Designing a minibinder against the helicase domain of DeaD

The surface covered by this binder lay on the C-terminal helicase domain of DeaD, an ATP-dependent RNA helicase from Mycobacterium tuberculosis. It consisted mostly of helix ends and the loops beside them, where nonpolar side chains sat among acidic ones and a few arginines. All structures and binding outcomes here were computed predictions, not experimental measurements.

Target sequence: NISQSYIQVARKMDALTRVLEVEPFEAMIVFVRTKQATEEIAEKLRARGFSAAAISGDVPQAQRERTITALRDGDIDILVATDVAARGLDVERISHVLNYDIPHDTESYVHRIGRTGRAGRSGAALIFVSPRELHLLKAIEKATRQTLTEAQLPTVEDVN

Starting binder, 82 residues: SLRAGLEAYRAAADSYPGRISNNIAHVLLFRALPGVRVLSVERDRAAGTTTQRFRYRDHMIEVVRRARDGRVLSITARRLPQ

Backbone model:
């Protein structure tokens, strides 16, 4: 019940904003590699007017809980997180998982996509991959015994 | 045109199956008015509304939506000063 795809990207932040403009989602979790990147990406999204917040191990638990409640309630639609901070997250609204930074091990991938498709809902999982990271994509396909679909997103200039 | 695009957005939003998130509202508006950019999103818990403001060329578009399901309550547009 989870569709799985990847996009070959040159500039991840540009690709993220394109996804956000064309993909209807109820709530999305965006997985990034480092604690610093969670805040940087969330701030860039907020500067562009998107309803986004970050969680990481550096965020106090009380703030973490407020952020998760905001995601449940629809006050934010985009949660930018590390793997550690997203551990145990159970929010039914999450319709999409974006692997902004492709995971380096397949167990992490499986846990990430498990944040969507809960409670009988369907979900979508997407991976950003660069040419240098194609071996990680192949490792994921081999370990999960699934071939992931390549997706393409039009640019703003292509949509007139 | 701006008016035709806003009418198309309203029709798409009115017929959308299920709850309309802030992102879904943005996507529907972008389909109707390609290039629209979100400027801000504000929740008013007492009124039970969410207000999204968008930039489209030289206009600011303000959409007020019911918070619980995201349905459109009002749409206004005004030309921005130079």
């Amino acid at each position: 019940n989870i569709s799985q795809s990847y996009i070959q990207v040159a500039r991840k932040m540009d690709a993220l904003t394109r996804v956000l403009e064309v993909e209807p989602f109820e709530a999305m979790i965006v997985f990034v590699r480092t604690k610093q990147a969670t805040e940087e990406i969330a701030e860039k999204l907020r500067a562009r007017g998107f309803s986004a917040a970050a969680i990481s191990g550096d965020v106090p638990q009380a703030q973490r809980e407020r952020t998760i409640t905001a995601l449940r309630d629809g006050d934010i639609d985009i949660l930018v997180a590390t793997d550690v901070a997203a551990r145990g997250l159970d929010v039914e609204r999450i319709s999409h998982v974006l692997n902004y930074d492709i995971p380096h091990d397949t167990e992490s991938y499986v846990h990430r996509i498990g944040r969507t498709g809960r409670a009988g809902r369907s979900g979508a999982a997407l991976i950003f991959v660069s040419p240098r990271e194609l071996h990680l994509l192949k490792a994921i396909e081999k370990a999960t015994r699934q071939t992931l679909t390549e997706a393409q997103l039009p640019t703003v200039e292509d949509v007139n | 045109s701006l008016r035709a695009g806003l009418e198309a957005y309203r029709a798409a939003a009115d017929s959308y199956p299920g709850r309309i998130s802030n992102n879904i509202a943005h996507v529907l508006l972008f389909r109707a008015l390609p290039g629209v950019r979100v400027l801000s999103v504000e929740r008013d818990r007492a009124a039970g509304t969410t207000t999204q403001r968008f930039r489209y060329r030289d206009h600011m578009i303000e959409v007020v939506r019911r918070a619980r399901d995201g349905r459109v309550l009002s749409i206004t547009a005004r030309r921005l000063p130079q």

At the start, the binder's second helix, including N22, N23, H26, V27 and F30, lay against target residues L20 to F25, F50, S51 and D77. The preceding loop brought binder S21 up to target F25 and E26. Binder V38, on the first strand, rested on target G49 and F50, while binder R43 and R45 formed salt bridges with target D75. Each mutant carried one substitution in the incumbent, the best design up to that point, and was compared with it.

1. The V27F mutant's affinity for the target was estimated to be lower than that of the incumbent. Binder V27, on the second helix, packed against target V22 and P24, and phenylalanine reached the same partners. Nearby, binder F30 lost its contact with target V156. The larger side chain gained nothing new and may have crowded a spot already well filled by valine. The starting design remained the incumbent.

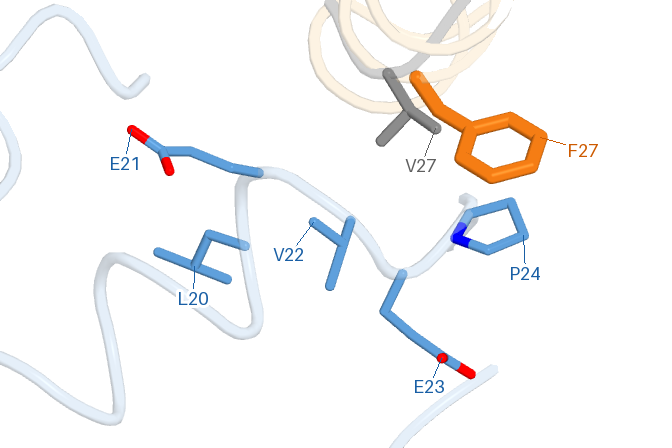
V27F beside target L20, E21, V22, E23 and P24, with the old side chain in gray, the new one in orange and the target's residues in blue. Each close-up shows one of several predicted models, with close polar atoms joined by dashes; the discussion ignores those that don't recur across predictions.

2. The S21E mutant was predicted to bind the target more tightly than the incumbent. In the binder's loop, serine had hydrogen-bonded to the backbone of target F25 and packed on target E26. Glutamate gave up that hydrogen bond, kept the packing and formed a salt bridge with target R93. Binder N22 also changed how it hydrogen-bonded to target D77, no longer doing so through the backbone. The new carboxylate lay close to the like charges of target E26 and D77, but pairing with the arginine apparently outweighed that cost. S21E was carried forward.

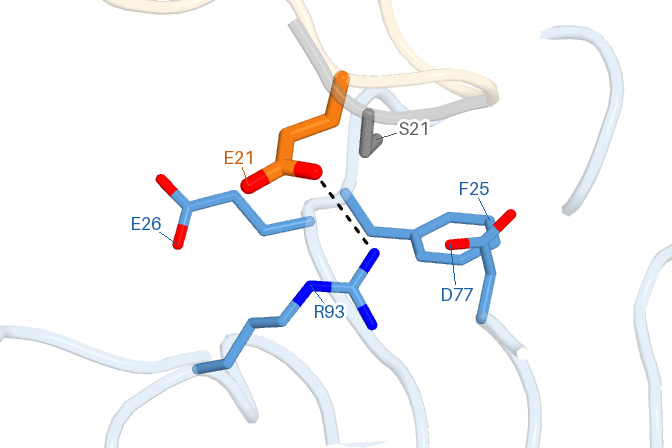
S21E with target F25, E26, D77 and R93.

3. Here V38L raised predicted binding. This position on the binder's first strand packed on target G49 and F50 both before and after, and the only other change was that binder R57 left target N160. The contacts alone therefore did not explain the gain. Glycine has no side chain and leaves room for a neighbor to approach, so the longer leucine plausibly fitted over it and the adjacent ring more snugly. The incumbent now carried S21E/V38L.

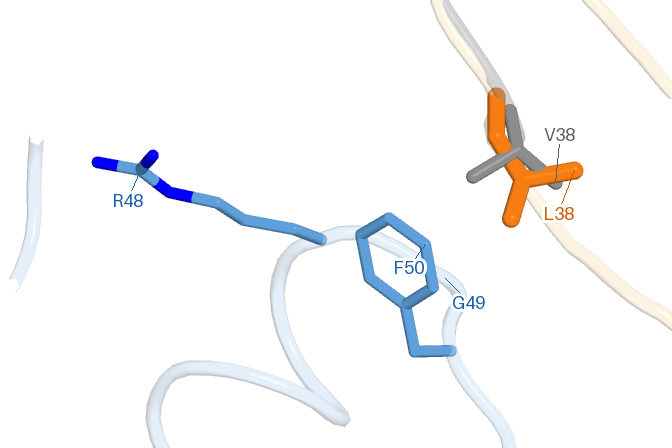
V38L with target R48, G49 and F50.

4. As far as predicted binding went, F30R was strongly detrimental. In the incumbent, F30 on the binder's second helix packed against target E21 and V159. Arginine still lay against target E21 and formed a salt bridge with it, but no longer touched V159. An exposed salt bridge often earns little, because both charges must give up some of their water, and this one seemed a poor exchange for a broad nonpolar ring. F30 stayed.

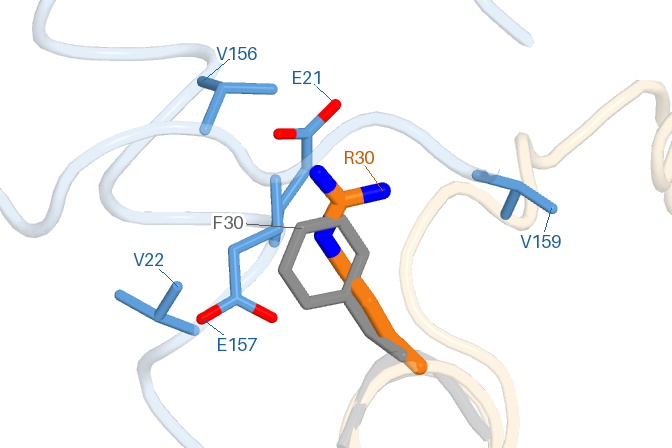
F30R with target E21, V22, V156, E157 and V159.

5. With F30L in place, the binder underperformed the incumbent in the prediction. Leucine preserved the packing on target E21 but, like arginine, lost target V159. Its penalty was smaller than that of arginine, which suggested that nonpolar character counted here, but that the reach and flat face of phenylalanine counted as well. The substitution was dropped.

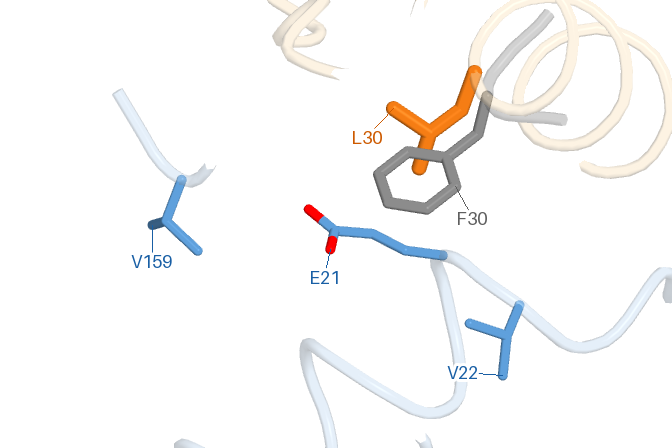
F30L with target E21, V22 and V159.

6. The computed consequence of H26R for complex formation was a gain. Histidine, on the binder's second helix, had packed on target F50. Arginine kept that contact and added hydrogen bonds to the backbone of target L20 and E21, while binder N23 gained a hydrogen bond to target D77. These backbone partners lie at the end of a target helix, where carbonyl oxygens commonly lack partners of their own. A long side chain tipped with hydrogen-bond donors is well suited to capping them, which probably contributed to the gain. The incumbent became S21E/H26R/V38L.

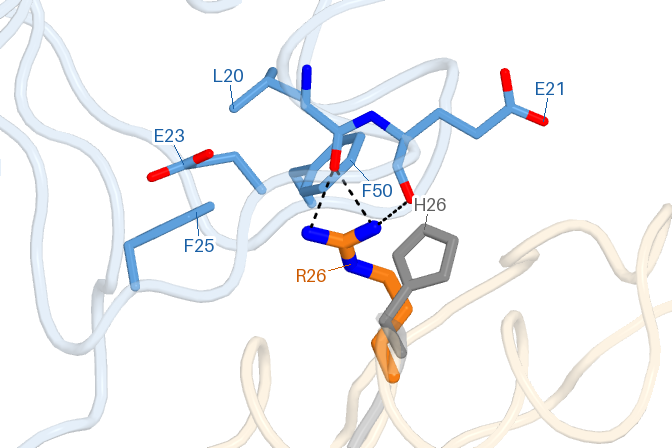
H26R with target L20, E21, E23, F25 and F50.

7. The N22K mutant's affinity was estimated to be far below the incumbent's. Asparagine, early in the binder's second helix, had hydrogen-bonded to target D77. Lysine packed against that aspartate, formed a salt bridge with it and hydrogen-bonded to the backbone of target G74. These contacts looked attractive and did not account for the loss. Possibly a long, flexible, charged side chain cost more to fix in place and strip of water than a compact amide did. N22 was retained.

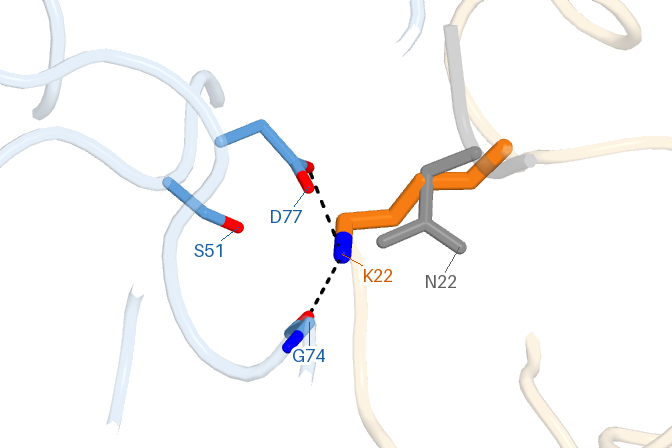
N22K with target S51, G74 and D77.

8. The S40N mutant was predicted to bind about as tightly as the incumbent. Serine at this position on the binder's first strand only grazed target G49, and asparagine did the same. An exchange of small polar residues at the rim of the interface evidently had little to act on. The incumbent kept S40.

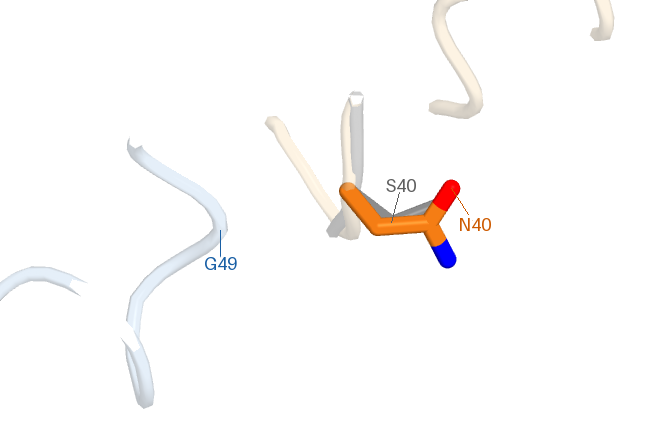
S40N with target G49.

9. Here E21S, which restored the binder's original loop residue, sharply lowered predicted binding. Serine regained its hydrogen bond to the backbone of target F25, still packed on target E26 and removed the charge repulsion, but the salt bridge with target R93 was gone. Binder F30 also lost its packing on target E21, and binder R43 its hydrogen bond to the backbone of target D73. The reversal agreed with the second mutant in a new background, and suggested that the glutamate helped to seat the wider interface. Binder E21 stayed.

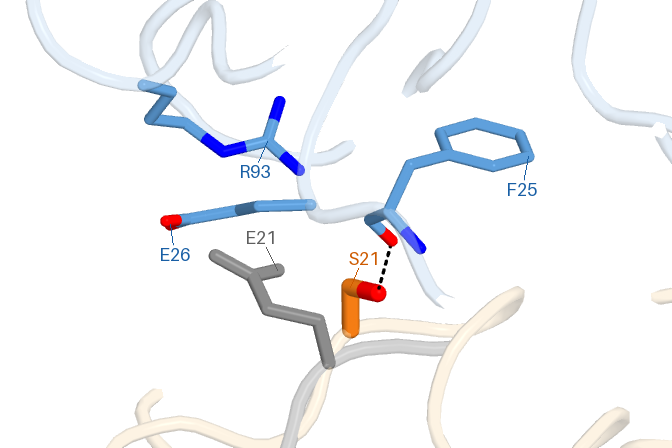
E21S with target F25, E26 and R93.

10. For modelled binding, R45K was essentially neutral. Binder R45, in the loop after the first strand, formed a salt bridge with target D75, and lysine formed one too. A positive charge on a long side chain appeared to be sufficient, with no particular need for the shape of arginine. With nothing gained, R45 was kept.

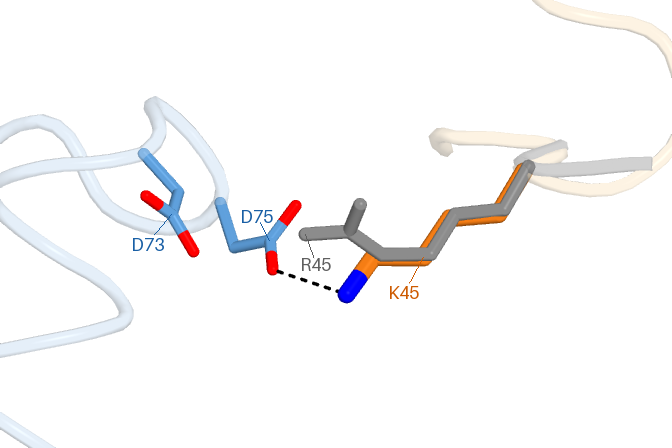
R45K with target D73 and D75.

11. With N23Y in place, the binder was predicted to fall far short of the incumbent. Asparagine on the binder's second helix had packed on target F25 and hydrogen-bonded to target D77. The tyrosine mutant could not be placed reliably on the target, so its contacts were unknown. A likely reading was that a bulky ring did not fit where a small amide had served both a nonpolar and an acidic neighbor. N23 remained.

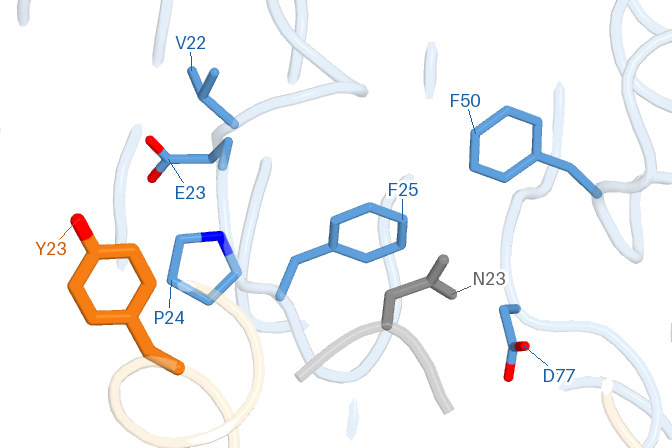
N23Y, overlaid on the incumbent's pose, with target V22, E23, P24, F25, F50 and D77.

12. For E21D, the computed effect on complex formation was a loss. Aspartate in the binder's loop kept the salt bridge with target R93 and the packing on target E26, and stayed near the charge of E26, though no longer near D77. Elsewhere, binder F30 lost target E21 and binder P34 came to touch target N160. The shorter side chain may have shifted the binder in reaching the arginine. Since aspartate cost less than serine had, both charge and length seemed to matter, and glutamate was retained.

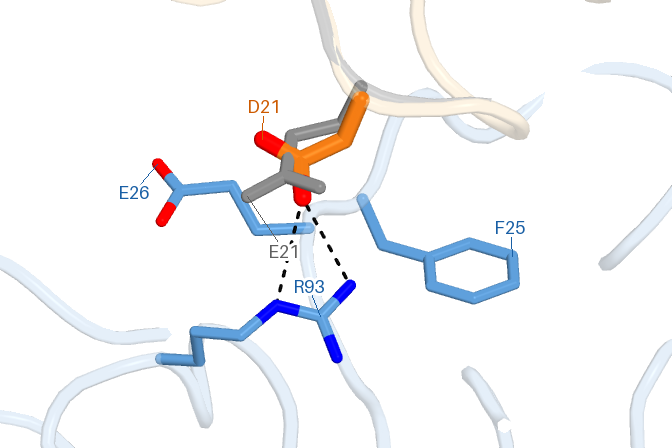
E21D with target F25, E26 and R93.

13. The L38A mutant's affinity was estimated to be lower than the incumbent's. Leucine on the binder's strand had packed on target G49 and F50, whereas alanine merely brushed R48 and G49 and did not reach F50. Binder R26 gained a hydrogen bond to the backbone of target E23, but this apparently did not make up for the lost nonpolar packing. L38 stayed.

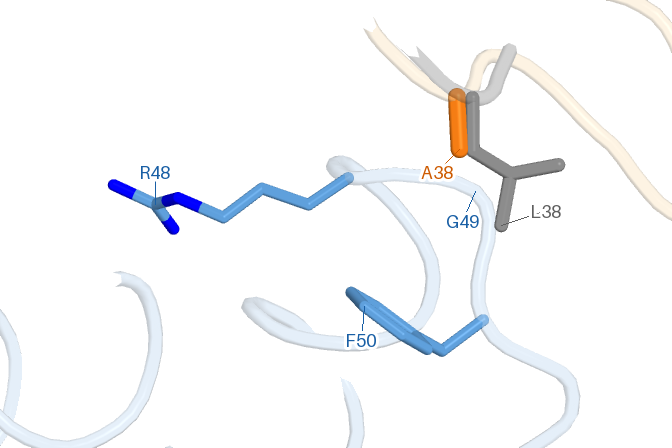
L38A with target R48, G49 and F50.

14. The R26I mutant was predicted to bind far less tightly than the incumbent. Binder R26 had hydrogen-bonded to the backbone of target L20 and E21 while lying against F50. With isoleucine, the calculation settled on no dependable arrangement of the complex. This short, branched side chain cannot donate hydrogen bonds, so it would presumably have left the end of the target helix uncapped. R26 was kept.

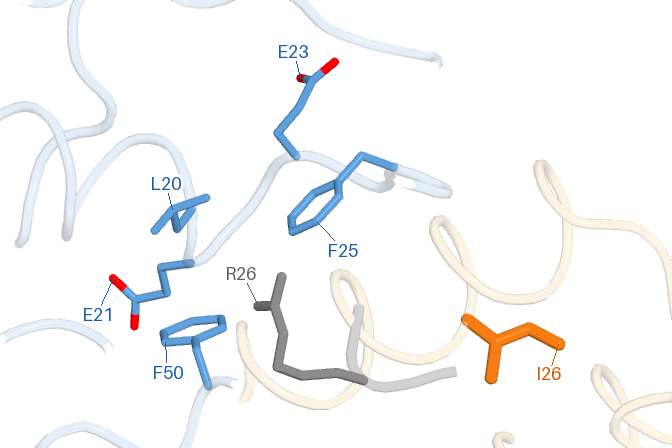
R26I, superimposed on the incumbent's pose, with target L20, E21, E23, F25 and F50.

15. Here L38V, a return to the starting residue, lowered predicted binding. In this background, valine on the binder's strand still packed on target F50 but no longer on G49. Together with the alanine mutant and the earlier gain from V38L, this suggested that the length of leucine let it cover the patch best. Leucine remained in the incumbent.

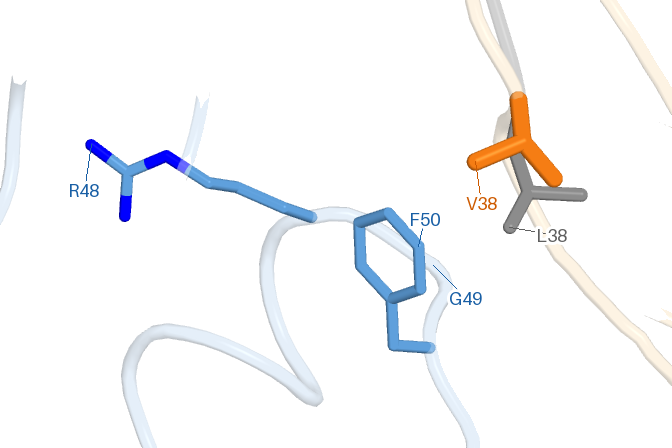
L38V with target R48, G49 and F50.

16. As far as computed binding went, R26F was highly detrimental. No trustworthy model of the complex emerged. Phenylalanine might have been expected to stack on target F50, but it had no means of replacing the hydrogen bonds from binder R26 to the backbone of target L20 and E21. The starting histidine, also a ring but a polar one, had supported a bound arrangement, which hinted that polarity mattered here. The substitution was discarded.

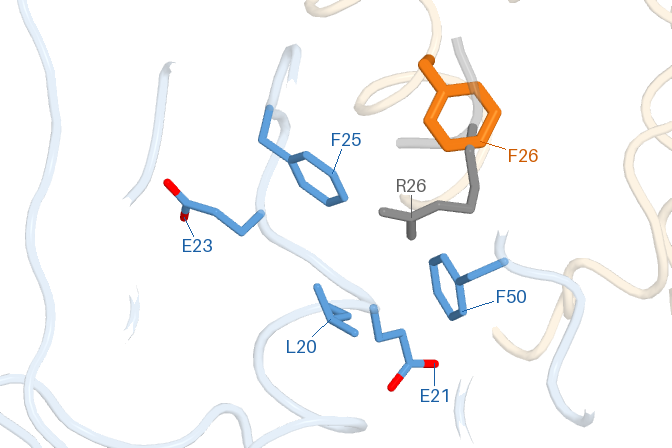
R26F, laid over the incumbent's pose, with target L20, E21, E23, F25 and F50.

17. With I24R in place, the binder was predicted to underperform the incumbent by a wide margin. In the incumbent, I24 on the binder's second helix only skimmed target P24, F25 and E26, and the arginine mutant's position on the target was left uncertain. Such light contacts did not explain so large a loss. Isoleucine may have supported the binder's own fold, or arginine may have been too long and polar for the space. I24 stayed.

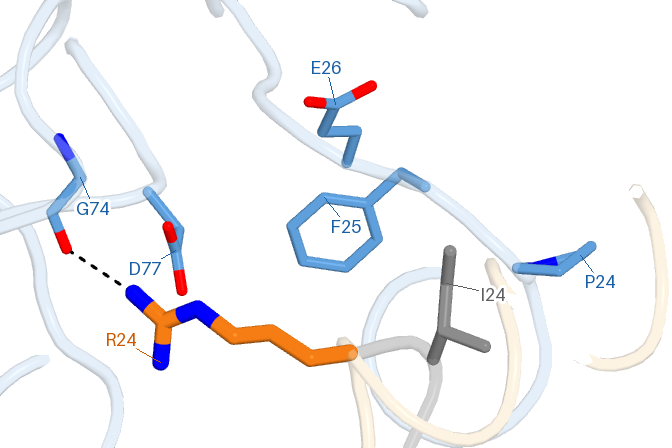
I24R with target P24, F25, E26, G74 and D77.

18. The predicted result of R26M for complex formation was a large loss, and the mutant had no well-defined placement on the target. Methionine is long and flexible, and could in principle have imitated the packing of binder R26 on target F50, but not its hydrogen bonds to the target backbone. With isoleucine and phenylalanine faring similarly, the polar tip of arginine appeared to be the feature that mattered. The incumbent was unchanged.

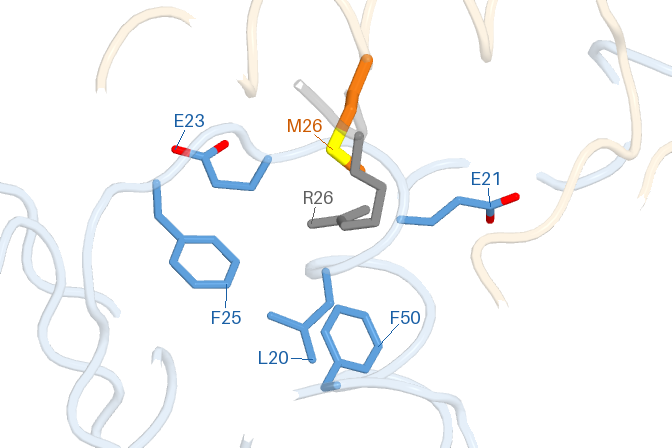
R26M, set onto the incumbent's pose, with target L20, E21, E23, F25 and F50.

The best design overall was S21E/H26R/V38L. It was predicted to bind far better than the starting design, and its interface was modelled with confidence.

Final binder: SLRAGLEAYRAAADSYPGRIENNIARVLLFRALPGVRLLSVERDRAAGTTTQRFRYRDHMIEVVRRARDGRVLSITARRLPQ

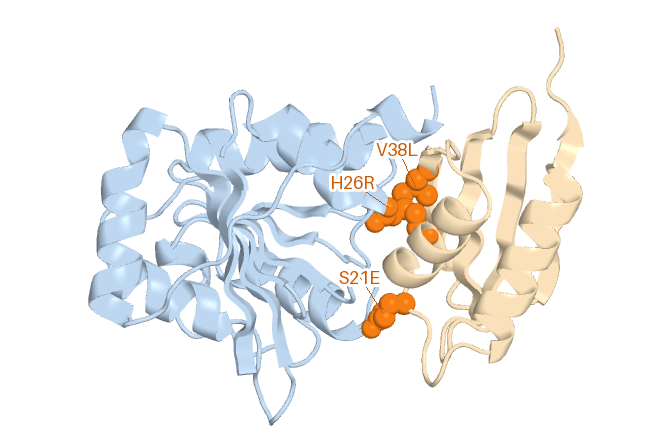
The whole final complex, with the target in pale blue, the binder in pale orange and the side chains changed by S21E/H26R/V38L as orange spheres.

Against this target, the predictions favored an interface carried by the binder's second helix, with support from the preceding loop and the first strand. Among polar positions, they favored glutamate at binder 21 to reach target R93, compact asparagines at 22 and 23 to hydrogen-bond with target D77, and arginine at 26 to cap the backbone of target L20 and E21 while resting on F50. Binder R43 and R45 paired with target D75, and lysine served about equally well at 45. Among nonpolar positions, they favored valine at binder 27 against target V22 and P24, phenylalanine at 30 against target E21 and the nearby valines, and leucine at 38 over target G49 and F50. Position 40, at the rim, accepted either serine or asparagine.

The predictions disfavored aromatic bulk at binder 23 and 27, nonpolar residues at 26, shorter side chains at 21 and 38, and leucine in place of the ring at 30. They also went strongly against introducing positive charge at 22, 24 or 30, even where a salt bridge formed. Although this surface was rich in acidic residues, a new charge was favored only where the side chain also seemed to fit the space and preserve the packing already there.